# A nanobody interface on maltose O-acetyltransferase

Maltose O-acetyltransferase from Streptococcus mitis belongs to a family of enzymes that transfer acetyl groups to sugars. The sequence used here may represent only one domain of the protein.

Target sequence: MISEYQKMIAGEVYRPSDPELRALAQASRQKQSAFNKEEDPLKWAEIIKDWFGSTGQNLYINPRLVVNYGVNIHLGENFYSNWNLTMLDVCPIRIGDNAMIGPNCQFLTPLHPLDPQERNSASLLLSEIISGLEEVSLSFLE

The binder is a nanobody of 113 residues, numbered sequentially along the chain, like the target, rather than by an antibody convention.

Starting sequence: QVQLQESGGGLVQAGGSLRLSCAASGNISGAGNIGWYRQAPGKEREFVAAIDAADDIRYADSVKGRFTISRDNAKNTVYLQMNSLKPEDTAVYYCASVSSAYWGQGTQVTVSS

Predicted structure:
């Protein structure tokens, strides 16, 4: 039986409410909170290296950082990002060597269909969403 | 690997000033994100100040208003200007590539009362 995690990273229809996925997301929120509260830049890299799927040796990410899981992110060598990086790693995100990312950048995995029942029960933070949209689409905020 | 060399340490009277230099060579990809750290005898190494590749600057609360970090990109050198020095600032000062965790050898700063 293929797990909901395996479906998610493969870009297939999956249930975000699955207990394994909720546990991974909770672990990610804990790492994310620790990273975003840390004031020592050396400790930023330590937290990321203990969290992301893979990285290079030379790694610098400015807080604040927002991700779904973290474990699906793979960074090459010499990665630099300025503040407010968003990486929605429902599917794997792979970035090569020598990336230098400006502030407020977003890396969004391709949208894939969610189970309609999960979409209806999902909590979406919509600060400027157009009224009248039904539960058939997923929107990104910038 | 980035190579880092500190200089500018020494003995100074309380209230005096020193300027430390951190010169980078070798693989300068690690030289973009430089921090200063210090370690007094019997204490853990502590963060002092940092400048990142976009020239964003951070200071520890204990040195804000007294220390200034800056960079000369033409010389691949980061400076720490230390003013209004106190005996509590006595330590070995290290520069580090915070993104690659490589350290210089350290330079002694001694502030006499």
């Amino acid at each position: 039986m293929i797990s909901e995690y395996q479906k998610m990273i493969a870009g297939e229809v999956y249930r975000p409410s699955d207990p394994e996925l909720r546990a991974l997301a909770q672990a990610s929120r804990q790492k994310q909170s620790a990273f975003n509260k840390e004031e020592d830049p050396l400790k930023w890299a330590e937290i990321i290296k203990d969290w992301f799927g893979s990285t290079g040796q030379n790694l610098y990410i400015n807080p604040r950082l927002v991700v779904n899981y973290g474990v699906n992110i793979h960074l090459g060598e010499n990665f630099y990002s300025n503040w407010n990086l968003t990486m929605l790693d429902v599917c794997p995100i792979r970035i090569g060597d020598n990336a230098m990312i400006g502030p407020n950048c977003q890396f969004l995995t391709p949208l894939h269909p969610l189970d309609p029942q999960e979409r209806n029960s999902a909590s979406l933070l919509l600060s400027e969403i157009i009224s009248g949209l039904e539960e058939v689409s997923l929107s990104f905020l910038e | 690997q980035v190579q880092l060399q500190e200089s500018g340490g020494g003995l100074v009277q309380a209230g005096g000033s020193l300027r430390l230099s951190c010169a980078a060579s070798g693989n300068i990809s690690g030289a973009g994100n430089i921090g200063w750290y210090r370690q007094a005898p019997g204490k853990e190494r502590e963060f002092v100040a940092a400048i990142d590749a976009a020239d964003d600057i951070r200071y520890a609360d204990s040195v804000k208003g007294r220390f200034t970090i800056s960079r000369d990109n033409a010389k691949n050198t980061v400076y720490l200007q230390m003013n209004s020095l106190k005996p509590e600032d006595t330590a070995v000062y290290y520069c580090a590539s915070v993104s690659s965790a490589y350290w210089g050898q350290g330079t002694q700063v001694t502030v006499s009362s």

The site spans a helical segment around target P41, L42 and W44, strands bearing Y60 and Y80, and loops that include N58, N62 and W83. The nanobody's framework lies against the helix, while its three binding loops, CDR1 to CDR3, meet the strands and loops. All structures and changes in binding described here come from computation, not experiment. Each variant is built on, and compared with, the best design so far, called the parent sequence. Numbered positions always refer to the binder.

## The loops beside target N58

The first variant swaps S to R at position 100, where the CDR3 serine rests against target N58. The calculation disfavors it. Arginine still lies against N58 but finds no additional partner, so its length and charge may carry a cost with nothing in return.

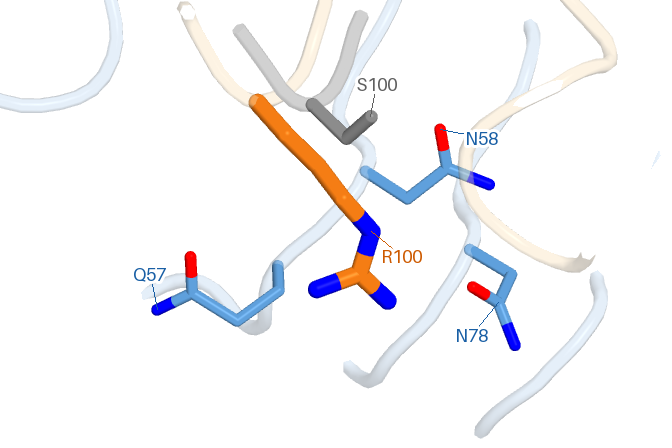
The S to R swap at position 100 near target Q57, N58 and N78, with the old side chain in gray, the new one in orange and target residues in blue. In every panel, a dashed line is a polar contact in that particular model; some don't hold up in repeat predictions, and the text doesn't count them.

The next variant combines S to T at position 29, N to G at position 33 and D to Y at position 52. In CDR1, S29 makes a backbone hydrogen bond to target N58, and N33 touches target Y60. In CDR2, D52 sits against target Y60 and Y80 and hydrogen-bonds to N62. The combination is strongly disfavored, and no reliable complex emerges. Disturbing both contacts with Y60 is a plausible cause, but the three effects cannot be separated.

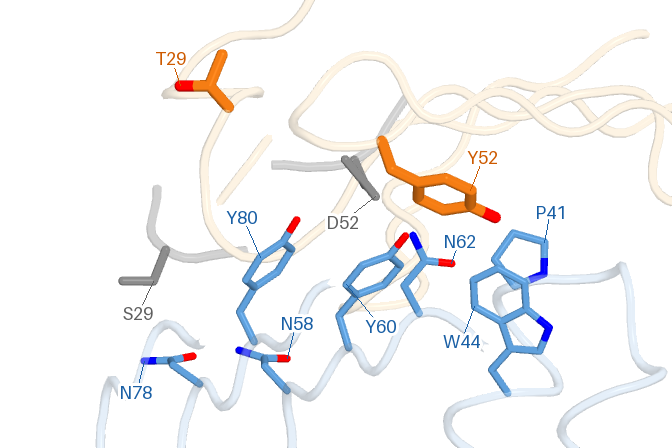
D to Y at position 52 and S to T at position 29, with target P41, W44, N58, Y60, N62, N78 and Y80.

A single CDR1 swap, G to F at position 30, replaces a glycine that only grazes target N58. The calculation disfavors this heavily and cannot place the nanobody with confidence. No contact explains the result, although the loop may need glycine's flexibility or lack room for a ring.

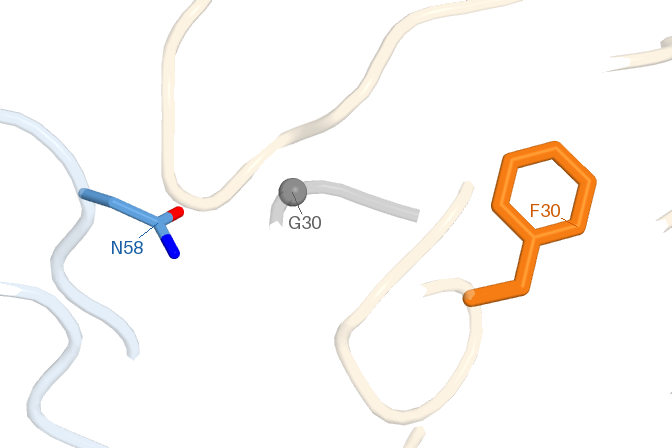
G to F at position 30 beside target N58, with the variant overlaid on the earlier design's pose.

## CDR2 and the surface around target Y60

In CDR2, the swap D to N at position 56 alters an aspartate lying against target W83. It is favored by the calculation, and the variant becomes the parent sequence. Asparagine keeps the W83 contact and adds a hydrogen bond to target N82, although binder S29 and S99 lose their hydrogen bonds to target N58. The two side chains are nearly the same shape, which suggests that a neutral amide suits this surface better than a negative charge.

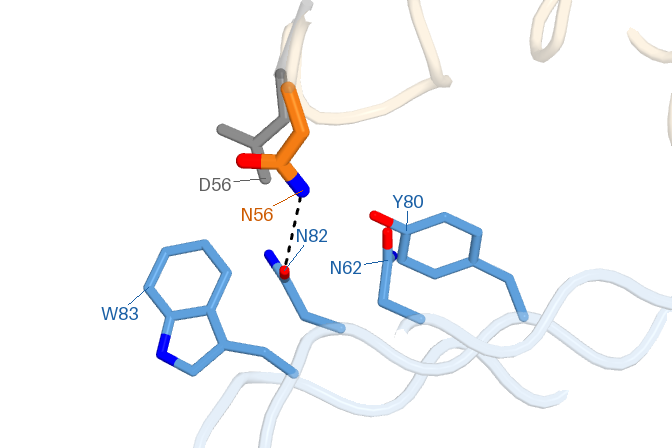
D to N at position 56, shown with target N62, Y80, N82 and W83.

The following variant carries A to L at position 31, G to N at position 32 and N to D at position 56. Neither CDR1 residue touches the target consistently, while N56 contacts target N82 and W83. This set is strongly disfavored and yields no dependable pose. Restoring aspartate probably contributes, but the starting design docks with it, so the larger CDR1 residues may also distort their loop.

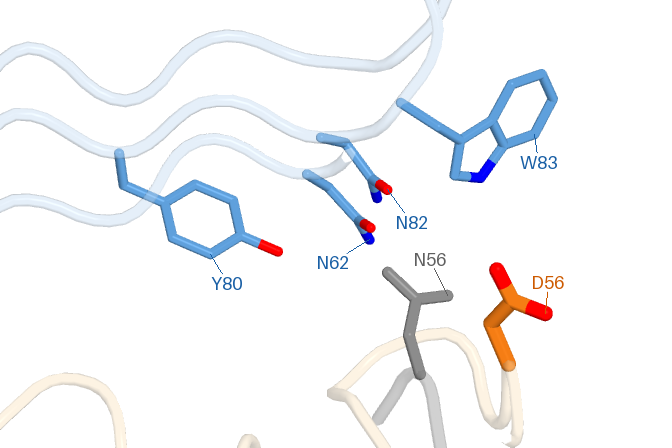
N to D at position 56, with target N62, Y80, N82 and W83 nearby.

In CDR3, S to E at position 99 replaces a serine that touches target Y60 and whose backbone hydrogen-bonds to that of target L59. The calculation disfavors the swap. Glutamate rests on target N58 instead, and both earlier contacts disappear. The longer, charged side chain apparently prevents the loop from lying close against the strand.

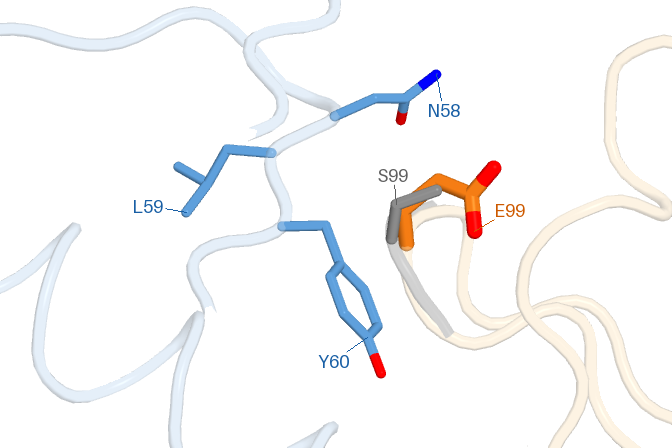
S to E at position 99 alongside target N58, L59 and Y60.

The swap D to Y at position 52 is then made alone. In this parent, the aspartate sits against target Y60 and Y80 and hydrogen-bonds to both N62 and Y80. The variant is disfavored by a wide margin, with no trustworthy docking. Tyrosine is probably too bulky for a place already flanked by target rings, and it cannot reproduce the short polar contacts. This swap could by itself account for the result of the earlier combination that included it.

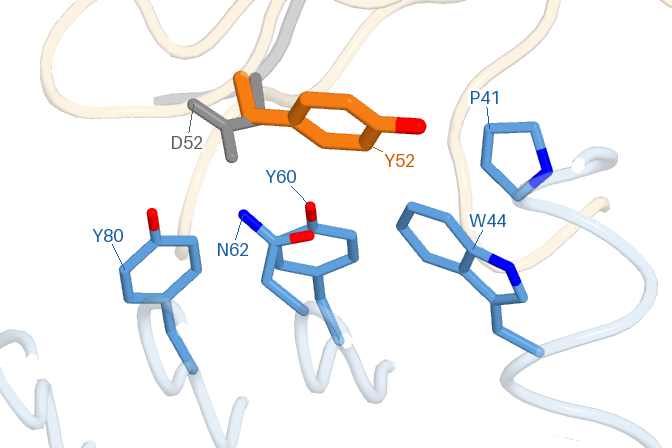
D to Y at position 52 among target P41, W44, Y60, N62 and Y80.

Another variant joins N to V at position 33, S to H at position 99 and S to G at position 100. N33 and S99 both touch target Y60, S99 pairs with the backbone of target L59, and S100 just brushes target N58. Together these swaps are strongly disfavored. Valine and histidine still reach Y60, but the backbone pairing is gone, binder V98 leaves Y60, and the glycine has no consistent contact. A new backbone hydrogen bond between binder D61 and target E39 does not compensate. Displacement of CDR3 is a likely cause, though no single swap can be blamed.

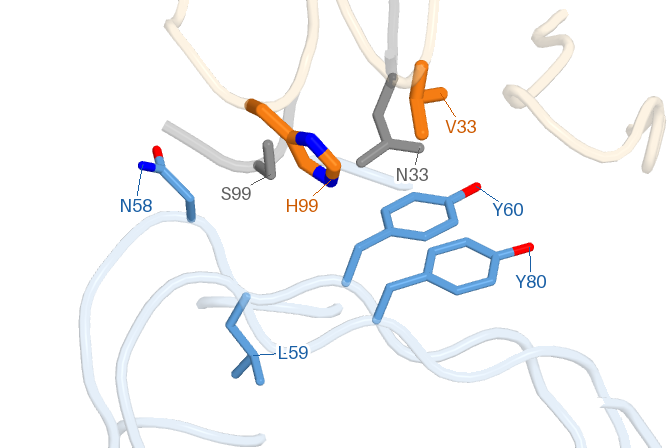
S to H at position 99 and N to V at position 33, with target N58, L59, Y60 and Y80.

## CDR1 and the neighboring loops

The swap S to Y at position 29 concerns a serine with no stable target contact in the current parent. The calculation favors it, and the tyrosine is carried forward with N56. The ring settles against target N78 and N98, while in CDR3 S99 recovers its hydrogen bond to target N58 and S100 rests on that residue again. A large, flat side chain seems to cover surface that serine cannot reach.

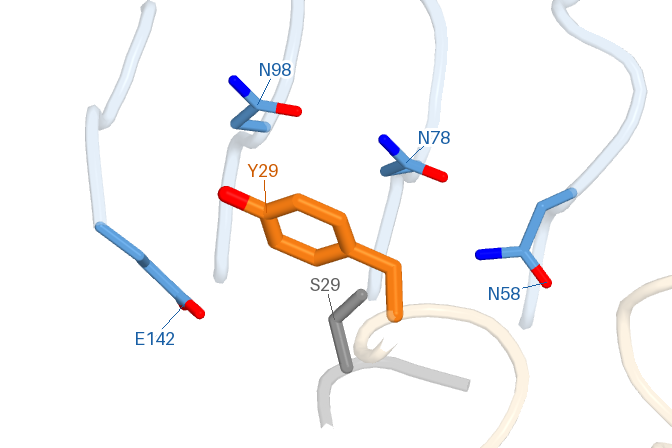
S to Y at position 29, shown with target N58, N78, N98 and E142.

Further along CDR1, N to I at position 33 replaces the asparagine touching target Y60. This variant is heavily disfavored. Isoleucine contacts both Y60 and target P41, but the nanobody shifts: binder F47 meets target E39, Y29 leaves target N78 and N98, and binder Y37 loses its hydrogen bond to the backbone of target L42. The branched, nonpolar side chain may improve local packing only by pulling the rest of the interface out of alignment.

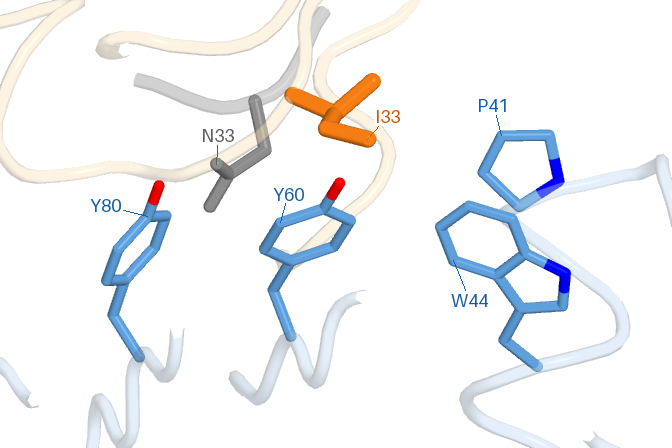
N to I at position 33, with target P41, W44, Y60 and Y80.

The next variant combines Y to S at position 29, G to S at position 30 and N to D at position 56. In the parent, Y29 covers target N78 and N98, G30 skims N58, and N56 hydrogen-bonds to target Y80 and N82. The calculation disfavors the variant strongly. The serines at positions 29 and 30 make only glancing contact with N78 and N58, respectively. Aspartate bonds to N82 and touches W83 but loses Y80, so an N82 bond alone does not explain the preference for asparagine. Undoing both earlier gains probably accounts for much of the decline.

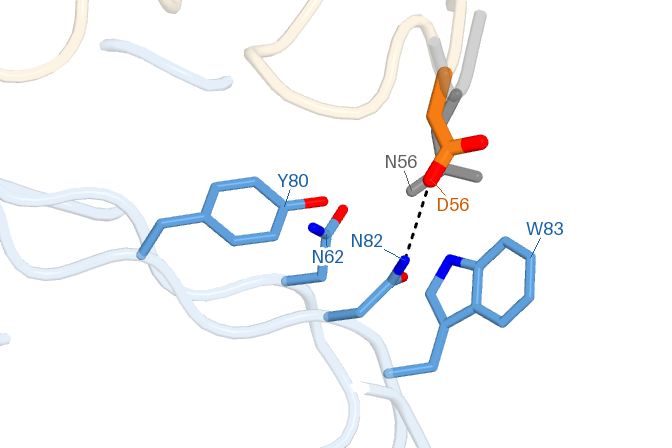
N to D at position 56 in the setting of target N62, Y80, N82 and W83.

A further set comprises I to T at position 28, G to E at position 30 and A to M at position 53. I28 has no regular partner, G30 lightly touches target N58, and A53 lies on target Y80. The calculation is essentially indifferent, and the parent sequence is retained. Threonine remains free, glutamate rests on N58, and methionine extends from Y80 to target M100. Binder Y29 trades target N98 for contact with N58 and hydrogen bonds to the backbones of Y60 and F79, while binder Y37 and S99 lose their bonds to target L42 and N58. Gains and losses may cancel, and position 30 evidently need not be glycine in this combination.

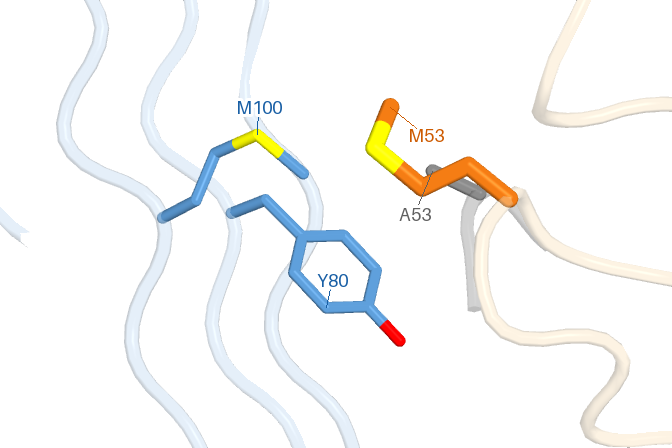
A to M at position 53 beside target Y80 and M100.

The swaps N to G at position 33, D to N at position 52 and S to A at position 99 all involve residues touching target Y60. D52 also bonds to target N62 and Y80, and S99 to target N58 and the L59 backbone. The trio is strongly disfavored by the calculation. Glycine loses steady contact, asparagine bonds only to Y60, and alanine merely rests on N58. Binder R58 gains a salt bridge with target E39 and binder A50 meets target P41, but Y29 leaves its patch and Y37 loses its bond to the L42 backbone. Even small swaps, made together around Y60, appear to unseat the binder.

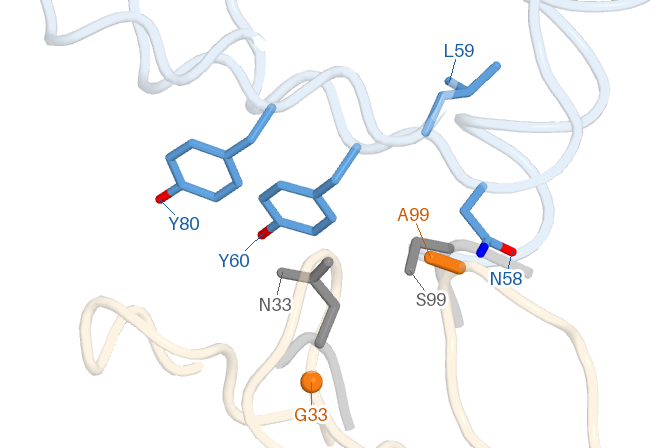
S to A at position 99 and N to G at position 33, near target N58, L59, Y60 and Y80.

On its own, S to D at position 99 replaces the serine that bonds to target N58, pairs with the L59 backbone and lies against L59 and Y60. The calculation disfavors it by a large margin. Aspartate touches N58 and hydrogen-bonds to the backbones of N58 and L59, but the backbone-to-backbone pairing and Y60 contact vanish, and binder S100 leaves N58. Every replacement tried here loses that pairing, suggesting that serine supports a loop geometry for which other hydrogen bonds are a poor substitute.

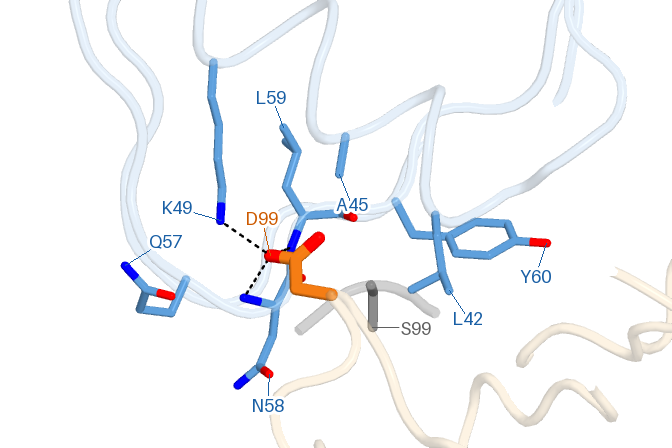
S to D at position 99, with target L42, A45, K49, Q57, N58, L59 and Y60.

## The surface around target Y80

The next variant makes Y to F at position 29, A to M at position 53 and A to S at position 54. The tyrosine lies on target N78 and N98, and both alanines touch target Y80. This combination is favored by the calculation and becomes the parent sequence. Phenylalanine contacts target N78, F79, Y80, N98, A99 and M100, methionine spans Y80 and M100, and serine adds a hydrogen bond to Y80. CDR3 gives up its contacts with N58 and some packing on L59. Fuller coverage around Y80 and M100 probably outweighs that loss, although the credit cannot be assigned to one swap.

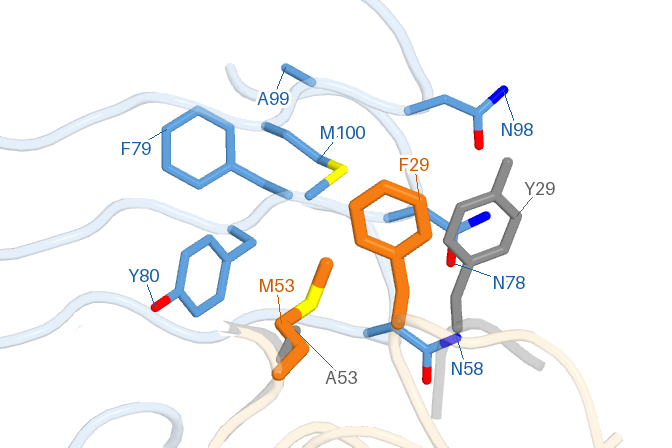
Y to F at position 29 and A to M at position 53, with target N58, N78, F79, Y80, N98, A99 and M100.

The swap F to R at position 29 replaces the ring covering target N78 to Y80 and N98 to M100. It is disfavored. Arginine makes only a hydrogen bond to N98, while binder S99 regains contact with target N58. Together with the serine and tyrosine results, this suggests that the patch rewards a broad aromatic face more than length or hydrogen bonding.

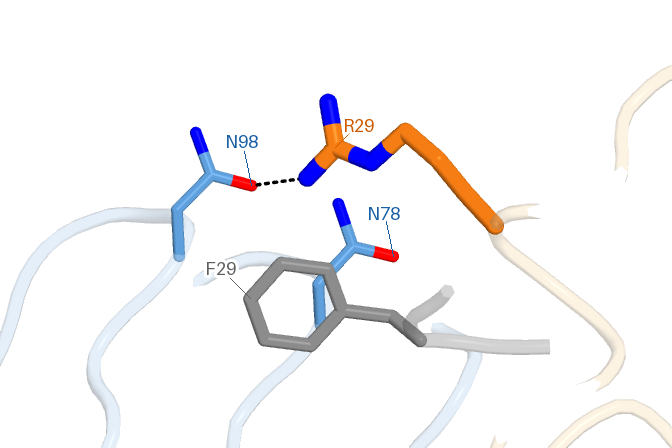
F to R at position 29 near target N78 and N98, with the old binder overlaid on the new pose.

In CDR2, S to P at position 54 replaces the serine that touches and hydrogen-bonds to target Y80. The calculation strongly disfavors the proline. It still touches Y80 but loses the bond, and binder F29 slips from target N98 and A99 toward N58, while binder F47 meets target E39. Since alanine is tolerated here in earlier parents, proline's constraint on the backbone probably matters in addition to the missing hydroxyl.

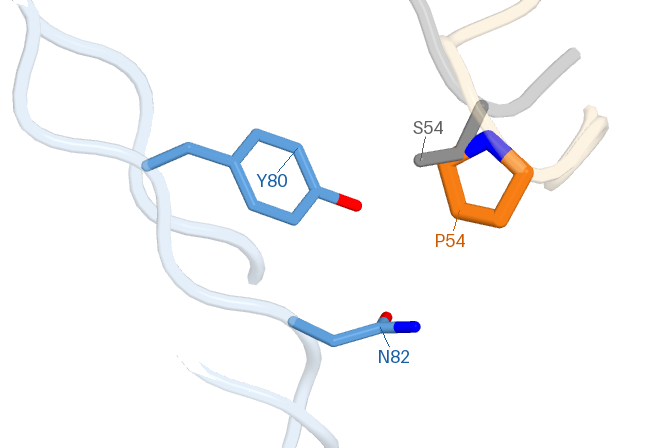
S to P at position 54 beside target Y80 and N82.

## The interface as a whole

The best design carries S to F at position 29, A to M at position 53, A to S at position 54 and D to N at position 56. The calculation favors it strongly over the starting design and models its interface with confidence.

Final sequence: QVQLQESGGGLVQAGGSLRLSCAASGNIFGAGNIGWYRQAPGKEREFVAAIDMSDNIRYADSVKGRFTISRDNAKNTVYLQMNSLKPEDTAVYYCASVSSAYWGQGTQVTVSS

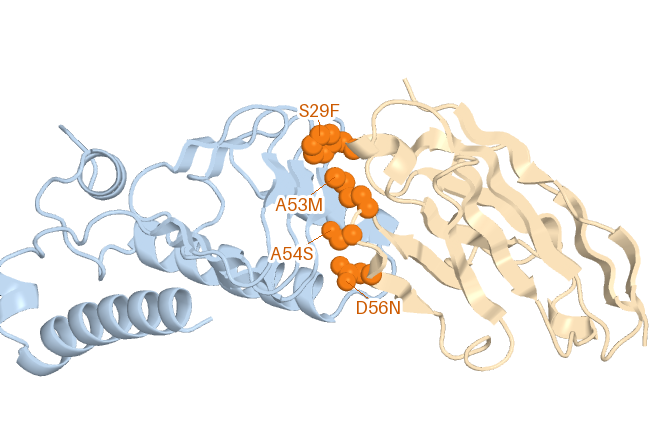
The final complex, with the target in pale blue, the binder in pale orange and side chains that differ from the start as orange spheres.

The predictions favor an aromatic residue at position 29, covering the patch between target N78 and M100, and a neutral amide at position 56, next to target N82. Around target Y80, they support methionine at position 53 and serine at position 54, though only as a set with F29. Around target Y60, they favor keeping compact polar residues: asparagine at position 33, aspartate at position 52 and serine at position 99, whose backbone pairs with target L59. Binder Y37, F47, V98 and W103 cover the target's D40 to L42 segment, and binder R58 meets target W44 and N62, but these positions remain untested.

The calculation argues against bulky rings at positions 30 and 52, isoleucine at position 33, proline at position 54, acidic residues at positions 56 and 99, and arginine at positions 29 and 100. Overall, it favors extending coverage toward target Y80 and M100 while leaving the close fit around Y60 undisturbed.